# Designing a minibinder against ribosomal silencing factor RsfS

The surface of RsfS covered by this binder comprised the face of a β-sheet, the loops beside it and a short helical stretch, with aromatic and aliphatic side chains lying among polar and acidic ones. The target came from an unclassified member of the Bacillota.

Target sequence: MVRLVIHLLVNLEKLQAELPSTHHAKLAAAAALEKKADDVVLIDMSSVSIMADYFLVCSVHTEGHARGVREAIEESMETSELKLRRREGSDSSGWVLLDWGDIVVHIFRGSEREYYDLEGLWGDAPAVKVEDTRSGDAV

Starting binder, 67 residues: VSFERRLERLLRRFEEEPRSFDPERREPRRSFLARLAYYIRRAAQRRDGASSSEYSRLYREIIRLIQ

Co-folded model of the target and the binder:
């Protein structure tokens, strides 16, 4: 699995977004990383499906962690004036779904992510594992 | 591995969910399956012959899982 470094976040400042959903998907991923979500994956569905433009999938370890990630993503999207269409599942559940229409976020805890393997269904779609390398590099 | 095979595998996972999974998972489960059903129904309409029949069968499986 090839990992991309955090330059996606840096590129938001250098490039105009090609689509509004692309810009917002990158902001949601950045919010998840800011709150230390694990295995943050952004799937570009726009070329292969009308379900959404992007799926964001990430993992958390506790209810408090799930709440922190969910709140950060929601705040980032609200700051960009996106209206949440649907929030499903509680922060205490193993699966929280946030629906902005063209962008859908999945926050998993425990083994449910590997069990369902939603990412496997879209194995032919472009996908980026988003990582924050700032902590690993000297500043 | 074809998209249809991957979809069948996914649907089996939804069918065989452990009882220990948190019941609150029903809401995101239903929401995801509903979006998937819409997509698969549209895909069946855009195809013909055996491909359309296969997607229609997969659509009916998704609807059954939604309950």
């Amino acid at each position: 699995m090839v990992r991309l470094v955090i330059h996606l976040l840096v590129n938001l400042e250098k490039l105009q977004a090609e689509l509004p959903s692309t810009h917002h998907a990158k902001l949601a991923a950045a919010a998840a990383l800011e709150k230390k979500a694990d295995d943050v994956v952004l799937i570009d569905m726009s070329s292969v499906s009308i379900m959404a433009d992007y799926f964001l999938v990430c993992s958390v370890h506790t209810e408090g962690h799930a709440r922190g990630v969910r709140e950060a993503i929601e705040e980032s999207m609200e700051t960009s004036e996106l209206k949440l269409r649907r929030r499903e599942g509680s922060d205490s559940s193993g699966w929280v779904l946030l629906d902005w229409g063209d962008i859908v976020v999945h926050i998993f805890r425990g083994s449910e992510r590997e069990y369902y393997d939603l990412e496997g269904l879209w194995g032919d779609a472009p996908a980026v594992k988003v990582e924050d390398t700032r902590s690993g590099d000297a500043v | 591995v074809s998209f249809e095979r991957r979809l069948e595998r996914l649907l089996r996972r939804f069918e065989e969910e452990p009882r220990s999974f948190d019941p609150e998972r029903r809401e995101p489960r239903r929401s995801f399956l509903a979006r998937l059903a819409y997509y698969i129904r549209r895909a069946a309409q855009r195809r013909d012959g055996a491909s359309s029949s296969e997607y229609s069968r997969l659509y009916r499986e998704i609807i059954r899982l939604i309950q």

The binder's first helix lay along target residues Y115 to D124, a connecting loop passed Y115 and Y116, and the second helix crossed the sheet near W95 toward M51. Below, residues numbered 48 or higher belong to the target, and lower numbers to the binder. Each candidate carried one substitution and was compared with the incumbent, the best design up to that point. All structures and outcomes are computed predictions, plausible but unconfirmed by measurement.

## 1. R35Q

R35Q, in the second helix, left predicted affinity about unchanged. The arginine had formed a salt bridge with target D99, hydrogen-bonded to the backbone of M51 and G101, and touched M51 and V104. Glutamine retained only the M51 contact and a hydrogen bond to D99. The arginine's polar network therefore seemed to offer little net benefit, perhaps because charged groups are costly to remove from water.

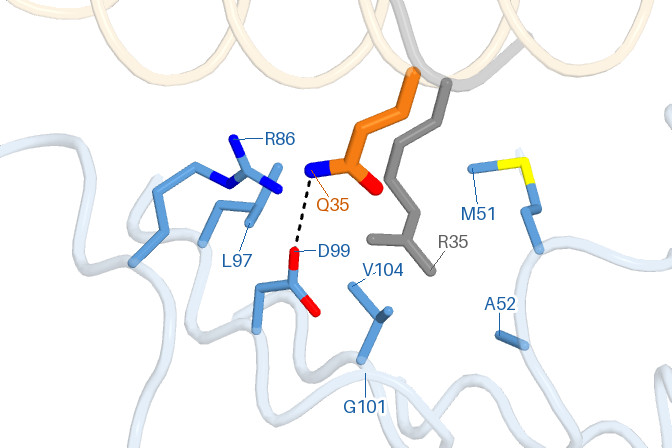
R35Q near target M51, D99 and G101; in all close-ups the old side chain is gray, the new one orange and the target's residues blue. The close-ups each come from a single predicted structure, whose polar contacts are dashed; only those that persist from model to model count as bonds in the text.

## 2. E27H

With E27H, also in the second helix, the candidate ranked level with the incumbent. Glutamate had sat close to the like charge of target E88, whereas histidine rested against W95. Removing a repulsion might have been expected to help, but binder R13 also lost its contacts with Y116, and gains and losses may have cancelled.

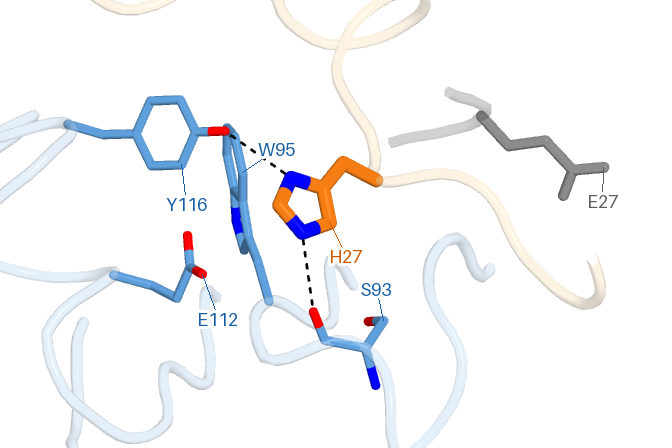
E27H with target S93, W95, E112 and Y116, the old binder superposed on the new pose.

## 3. E16D

The loop substitution E16D was predicted to bind about as well as the incumbent. Both residues hydrogen-bonded to target Y115 through their own backbone, an interaction that shortening the side chain need not disturb.

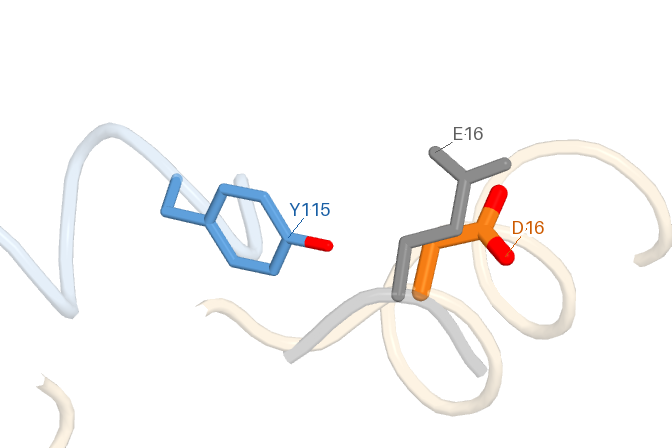
E16D beside target Y115.

## 4. E24Q

Predicted affinity held steady with E24Q, near the start of the second helix. Glutamate had hydrogen-bonded to target S90, and glutamine reached both S90 and S92. Serine hydroxyls can pair with either an acid or an amide, so the negative charge appeared dispensable.

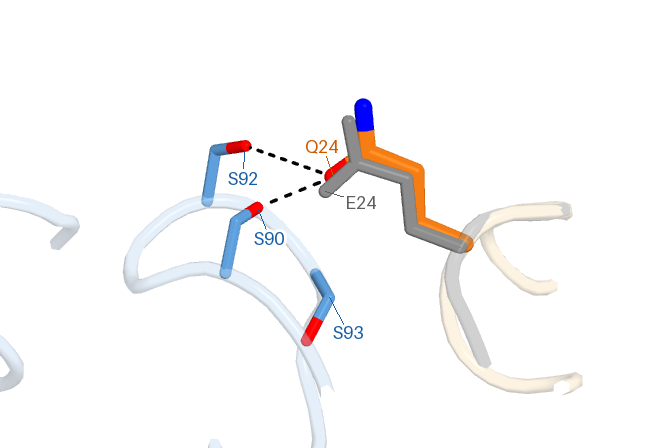
E24Q with target S90, S92 and S93.

## 5. E24R

Reversing the charge with E24R made no appreciable difference to predicted binding. Arginine gave up the bond to target S90, bonded instead to the side chain and backbone of S92, and lay against S92 and S93. This serine-rich loop seemed to accept flexible polar partners of any charge. The starting design remained the incumbent.

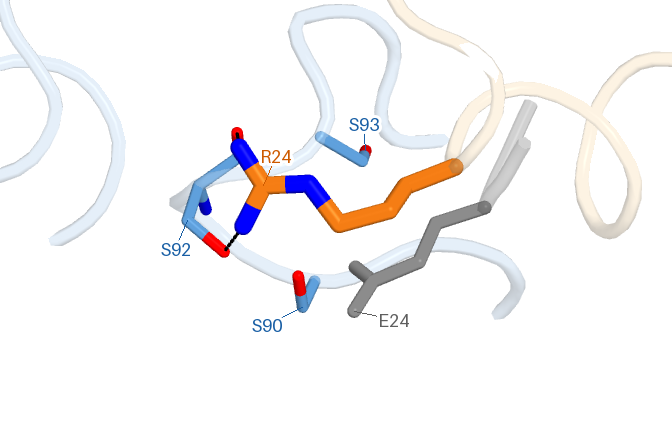
E24R with target S90, S92 and S93.

## 6. R35M

R35M was predicted to improve binding and became the incumbent. Arginine's contacts around target M51 and D99 disappeared, and the binder shifted, with methionine settling against W95 and L97 on the sheet. A flexible nonpolar side chain plausibly suited that hydrophobic patch better than arginine or glutamine. The movement also brought binder F14 and the E17 side chain to Y115, so the benefit may not have been wholly local.

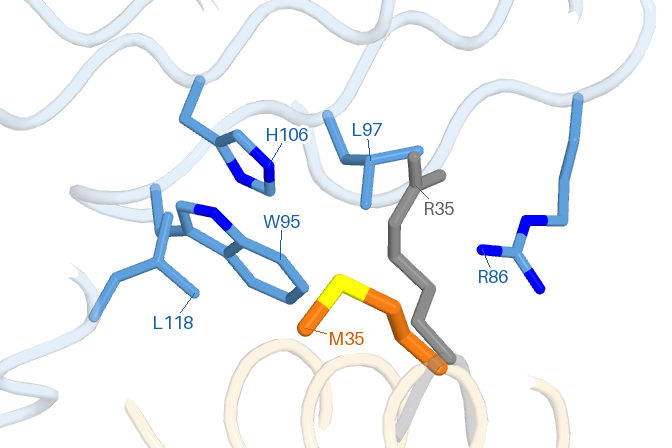
R35M with target W95, L97 and H106, the old binder superposed on the new pose.

## 7. F32L

Predicted affinity fell sharply with F32L, in the second helix. Phenylalanine had nestled among target W95, Y116 and L118. Leucine kept W95 and L118 but exchanged Y116 for F55, and as the binder moved, its F14 and E17 lost contacts with Y115. Hydrophobicity alone was apparently insufficient: the broad, flat ring may have been needed to seat the helix.

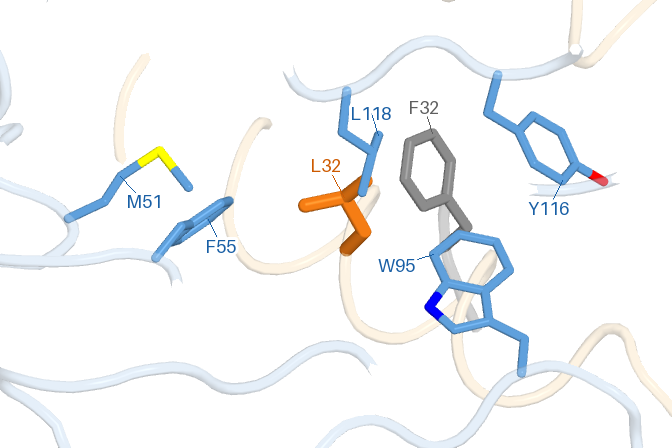
F32L among target F55, W95, Y116 and L118.

## 8. F14I

F14I, in the first helix, ranked worse than the incumbent. The phenylalanine had touched both target tyrosines, Y115 and Y116, while isoleucine reached only Y116. A shorter, branched side chain probably could not cover the pair as an aromatic ring did.

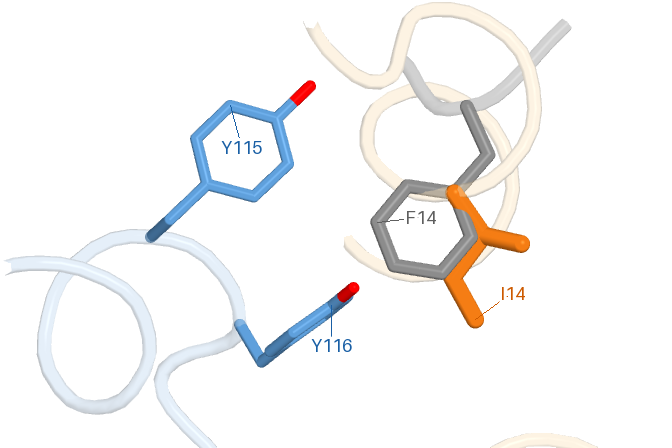
F14I beside target Y115 and Y116.

## 9. F14A

F14A was predicted to bind far worse. Alanine only grazed target Y116, the binder shifted, and its L7 lost contact with L121. The order of phenylalanine, then isoleucine, then alanine suggested that this position depended on how much nonpolar surface it presented to the tyrosines.

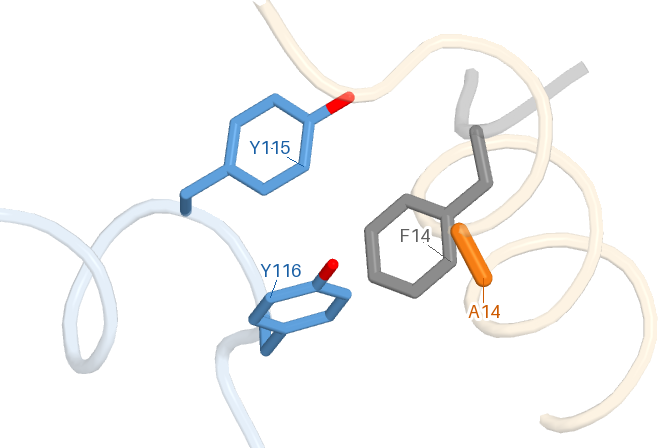
F14A beside target Y115 and Y116.

## 10. R6M

R6M, in the first helix, was predicted to impair binding severely. Arginine had hydrogen-bonded to the backbone of target G120 and L121, leaned on L121 and formed a salt bridge with D124. The variant could not be placed reliably on the target, so its contacts were unknown. Methionine offers neither charge nor side-chain hydrogen-bond donors, and the likely explanation was the loss of a polar anchor.

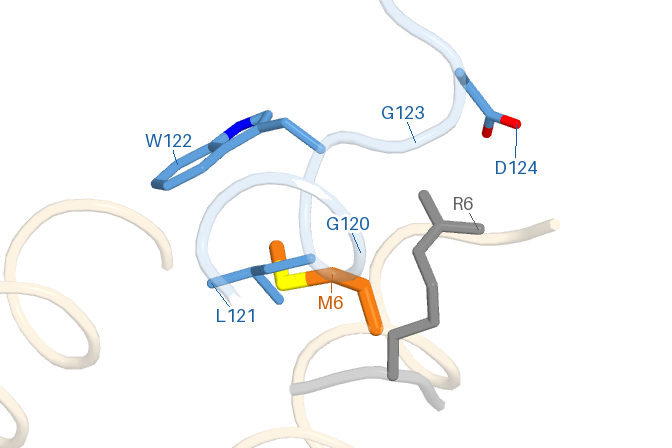
R6M near target G120, L121 and D124, the variant superposed on the earlier design's pose.

## 11. F3T

With F3T, near the binder's amino terminus, predicted affinity fell steeply. Phenylalanine had covered target L121 and W122, but the small, polar threonine made no lasting contact. The binder shifted, and its R6 lost the bond to G120. The ring probably held this end of the helix against the hydrophobic patch.

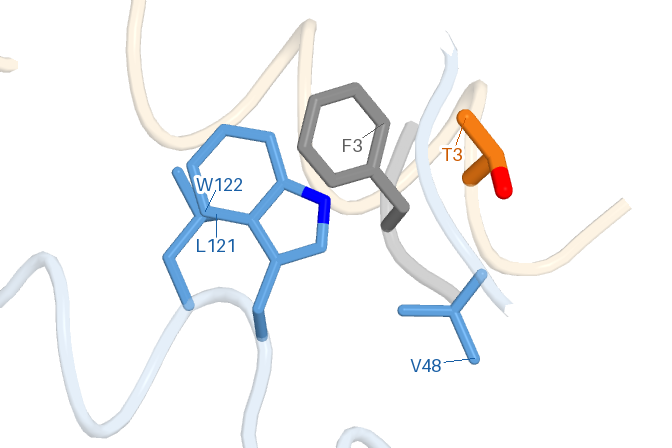
F3T with target V48, L121 and W122.

## 12. P28A

P28A, in the second helix, ranked better and was carried forward alongside R35M. Proline had rested against target S93, and alanine merely brushed S93, W95 and Y116, so direct contact did little to explain the gain. Alanine restores the backbone NH that proline lacks and favors helical structure, which may have helped the helix settle. Elsewhere, binder R13 gained contacts with E114 and Y115.

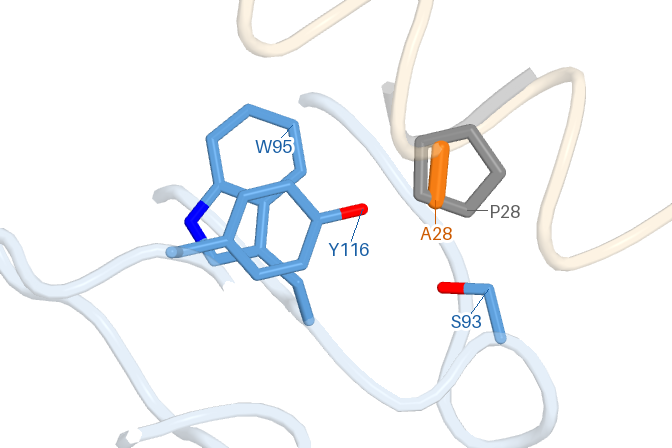
P28A near target S93, W95 and Y116.

## 13. R25Q

Predicted affinity rose with R25Q, early in the second helix, making R25Q/P28A/R35M the incumbent. Arginine's salt bridge with target E112 gave way to a glutamine hydrogen bond with the same residue and a contact with S93. The binder's loop also rearranged: R19 left E112 and Y115, P18 met Y115, and F21 met both. The smaller, neutral side chain may have helped by permitting this closer nonpolar fit.

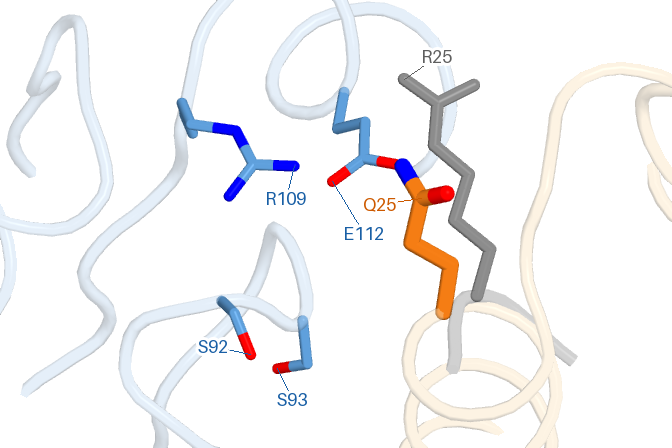
R25Q with target S93, R109 and E112.

## 14. Q25H

The Q25H candidate was predicted to bind worse. Histidine touched target E112 but lost both the hydrogen bond and the S93 contact. The loop reverted, with binder R19 returning to E112 and P18 and F21 losing their contacts. A rigid ring apparently could not position a hydrogen-bond donor as glutamine had.

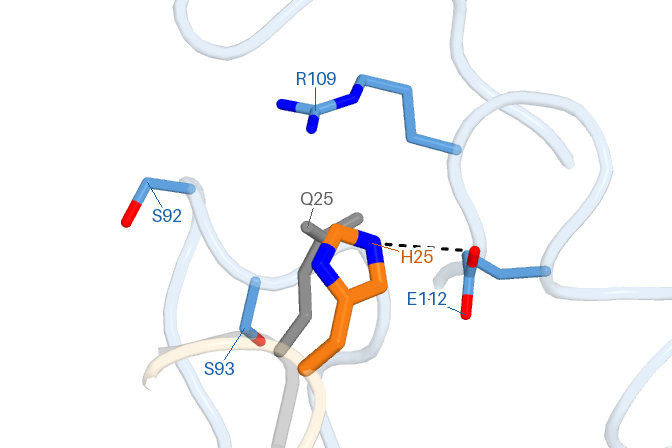
Q25H with target S93, R109 and E112.

## 15. E24Y

E24Y ranked below the incumbent. Glutamate had been hydrogen-bonded to target S90 and S92; tyrosine lay against S92 and S93 but bonded to neither. Binder P18 and F21 again lost their contacts. Glutamine and arginine, tolerated in the starting design, had each kept a bond to these serines, suggesting that hydrogen bonding mattered here more than charge.

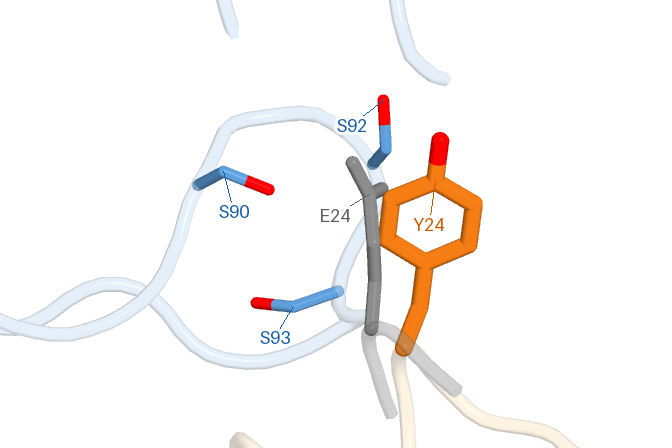
E24Y with target S90, S92 and S93.

## 16. Q25F

A large fall in predicted affinity followed Q25F. Phenylalanine touched target G94, W95, E112 and Y116, but could not hydrogen-bond to E112. The binder shifted, breaking the contacts of its F14 and R29 side chains with Y115 in part or in full. The bulky ring seemed to gain its own contacts at the expense of the surrounding fit.

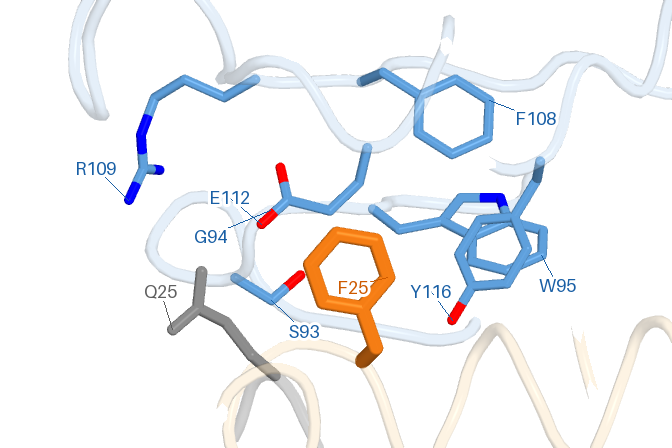
Q25F among target G94, W95, E112 and Y116.

## 17. L7I

Although chemically conservative, L7I in the first helix ranked far worse. Leucine had sat against target L121, which isoleucine scarcely reached, and neighboring binder R6 lost its hydrogen bonds to the backbone of G120 and L121. Isoleucine branches closer to the backbone, and that change in shape probably disturbed the arginine anchor.

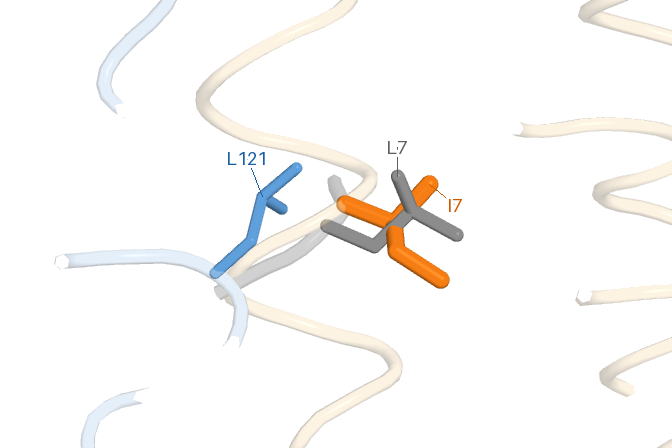
L7I beside target L121.

## 18. P18F

P18F, in the loop, was predicted to impair binding greatly. Proline had lain against target Y115, whereas the larger phenylalanine found no stable partner. Binder R13, F21 and E24 also lost contacts, with E114, E112 and S90 respectively. Proline restricts backbone rotation and may have held the loop in a shape that served its neighbors.

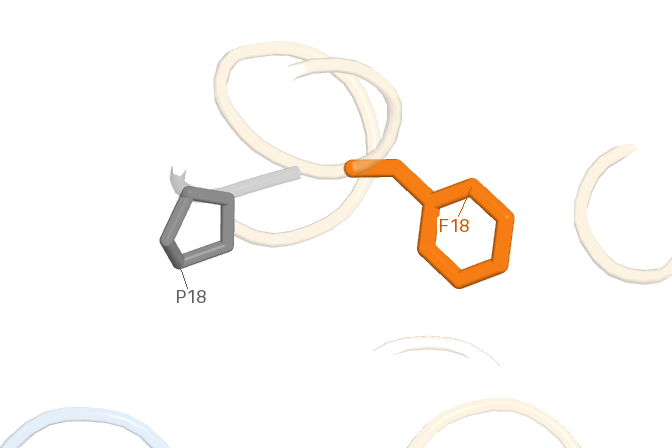
P18F, the old binder superposed on the new pose, with no target residue near enough to be drawn.

## 19. M35Q

M35Q was predicted to bind much worse. In the incumbent, methionine lay against target H106; glutamine instead touched L97 and hydrogen-bonded to R86, while binder P18 and F21 lost their loop contacts. The new bond evidently did not compensate. Glutamine had only matched arginine in the first candidate, and both results fitted a preference for a nonpolar side chain over this part of the sheet.

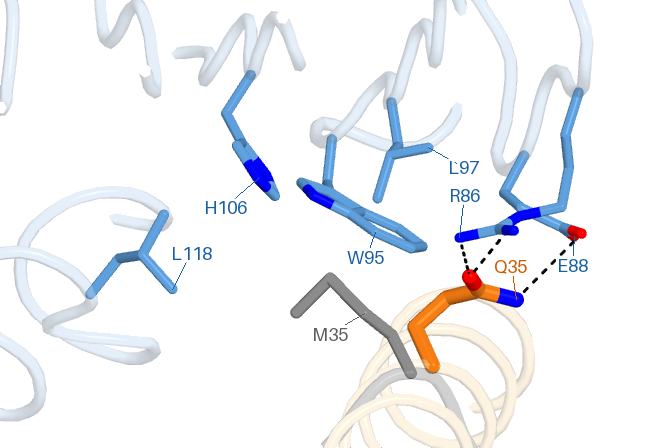
M35Q with target R86, L97 and H106.

## What the target wants from a binder

The best design was R25Q/P28A/R35M, which ranked far better than the start and had a confidently predicted interface.

Final sequence: VSFERRLERLLRRFEEEPRSFDPEQREARRSFLAMLAYYIRRAAQRRDGASSSEYSRLYREIIRLIQ

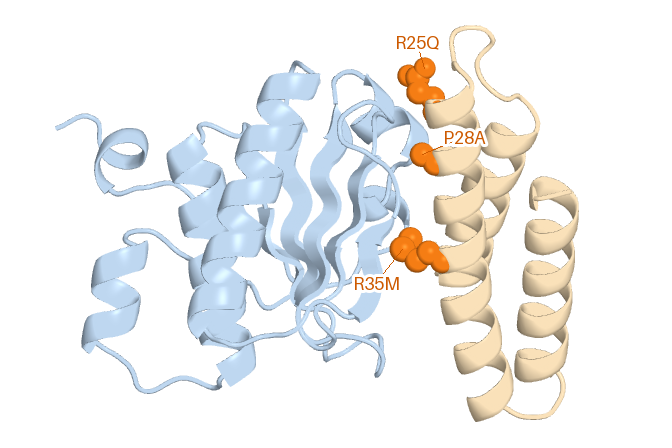
The final complex, with the target pale blue, the binder pale orange and the side chains that differ from the start as orange spheres.

Around target L121 and W122, the predictions favored an aromatic ring at binder position 3 and leucine at 7, with arginine at 6 engaging the target backbone and D124. At Y115 and Y116 they favored phenylalanine at 14 and proline at 18. Over the sheet, they favored phenylalanine at 32, spanning W95, Y116 and L118, methionine at 35, and alanine over proline at 28.

The polar edge was best served by glutamine at 25, bonded to target E112, and by a flexible hydrogen-bonding residue at 24, facing the serines. Binder positions 16 and 27 tolerated the single substitution tried at each. Binder L36, Y38, Y39, R42 and R46 extended the interface across target I50, M51, F55 and W122, but were not varied.

The predictions argued against shrinking the aromatic anchors, removing the arginine at 6, introducing β-branching at 7, placing rings at 24 or 25, putting phenylalanine at 18, or making 35 polar. Salt bridges were worth judging individually: arginine appeared essential at 6, yet at 25 and 35 suitable neutral side chains were predicted to bind better.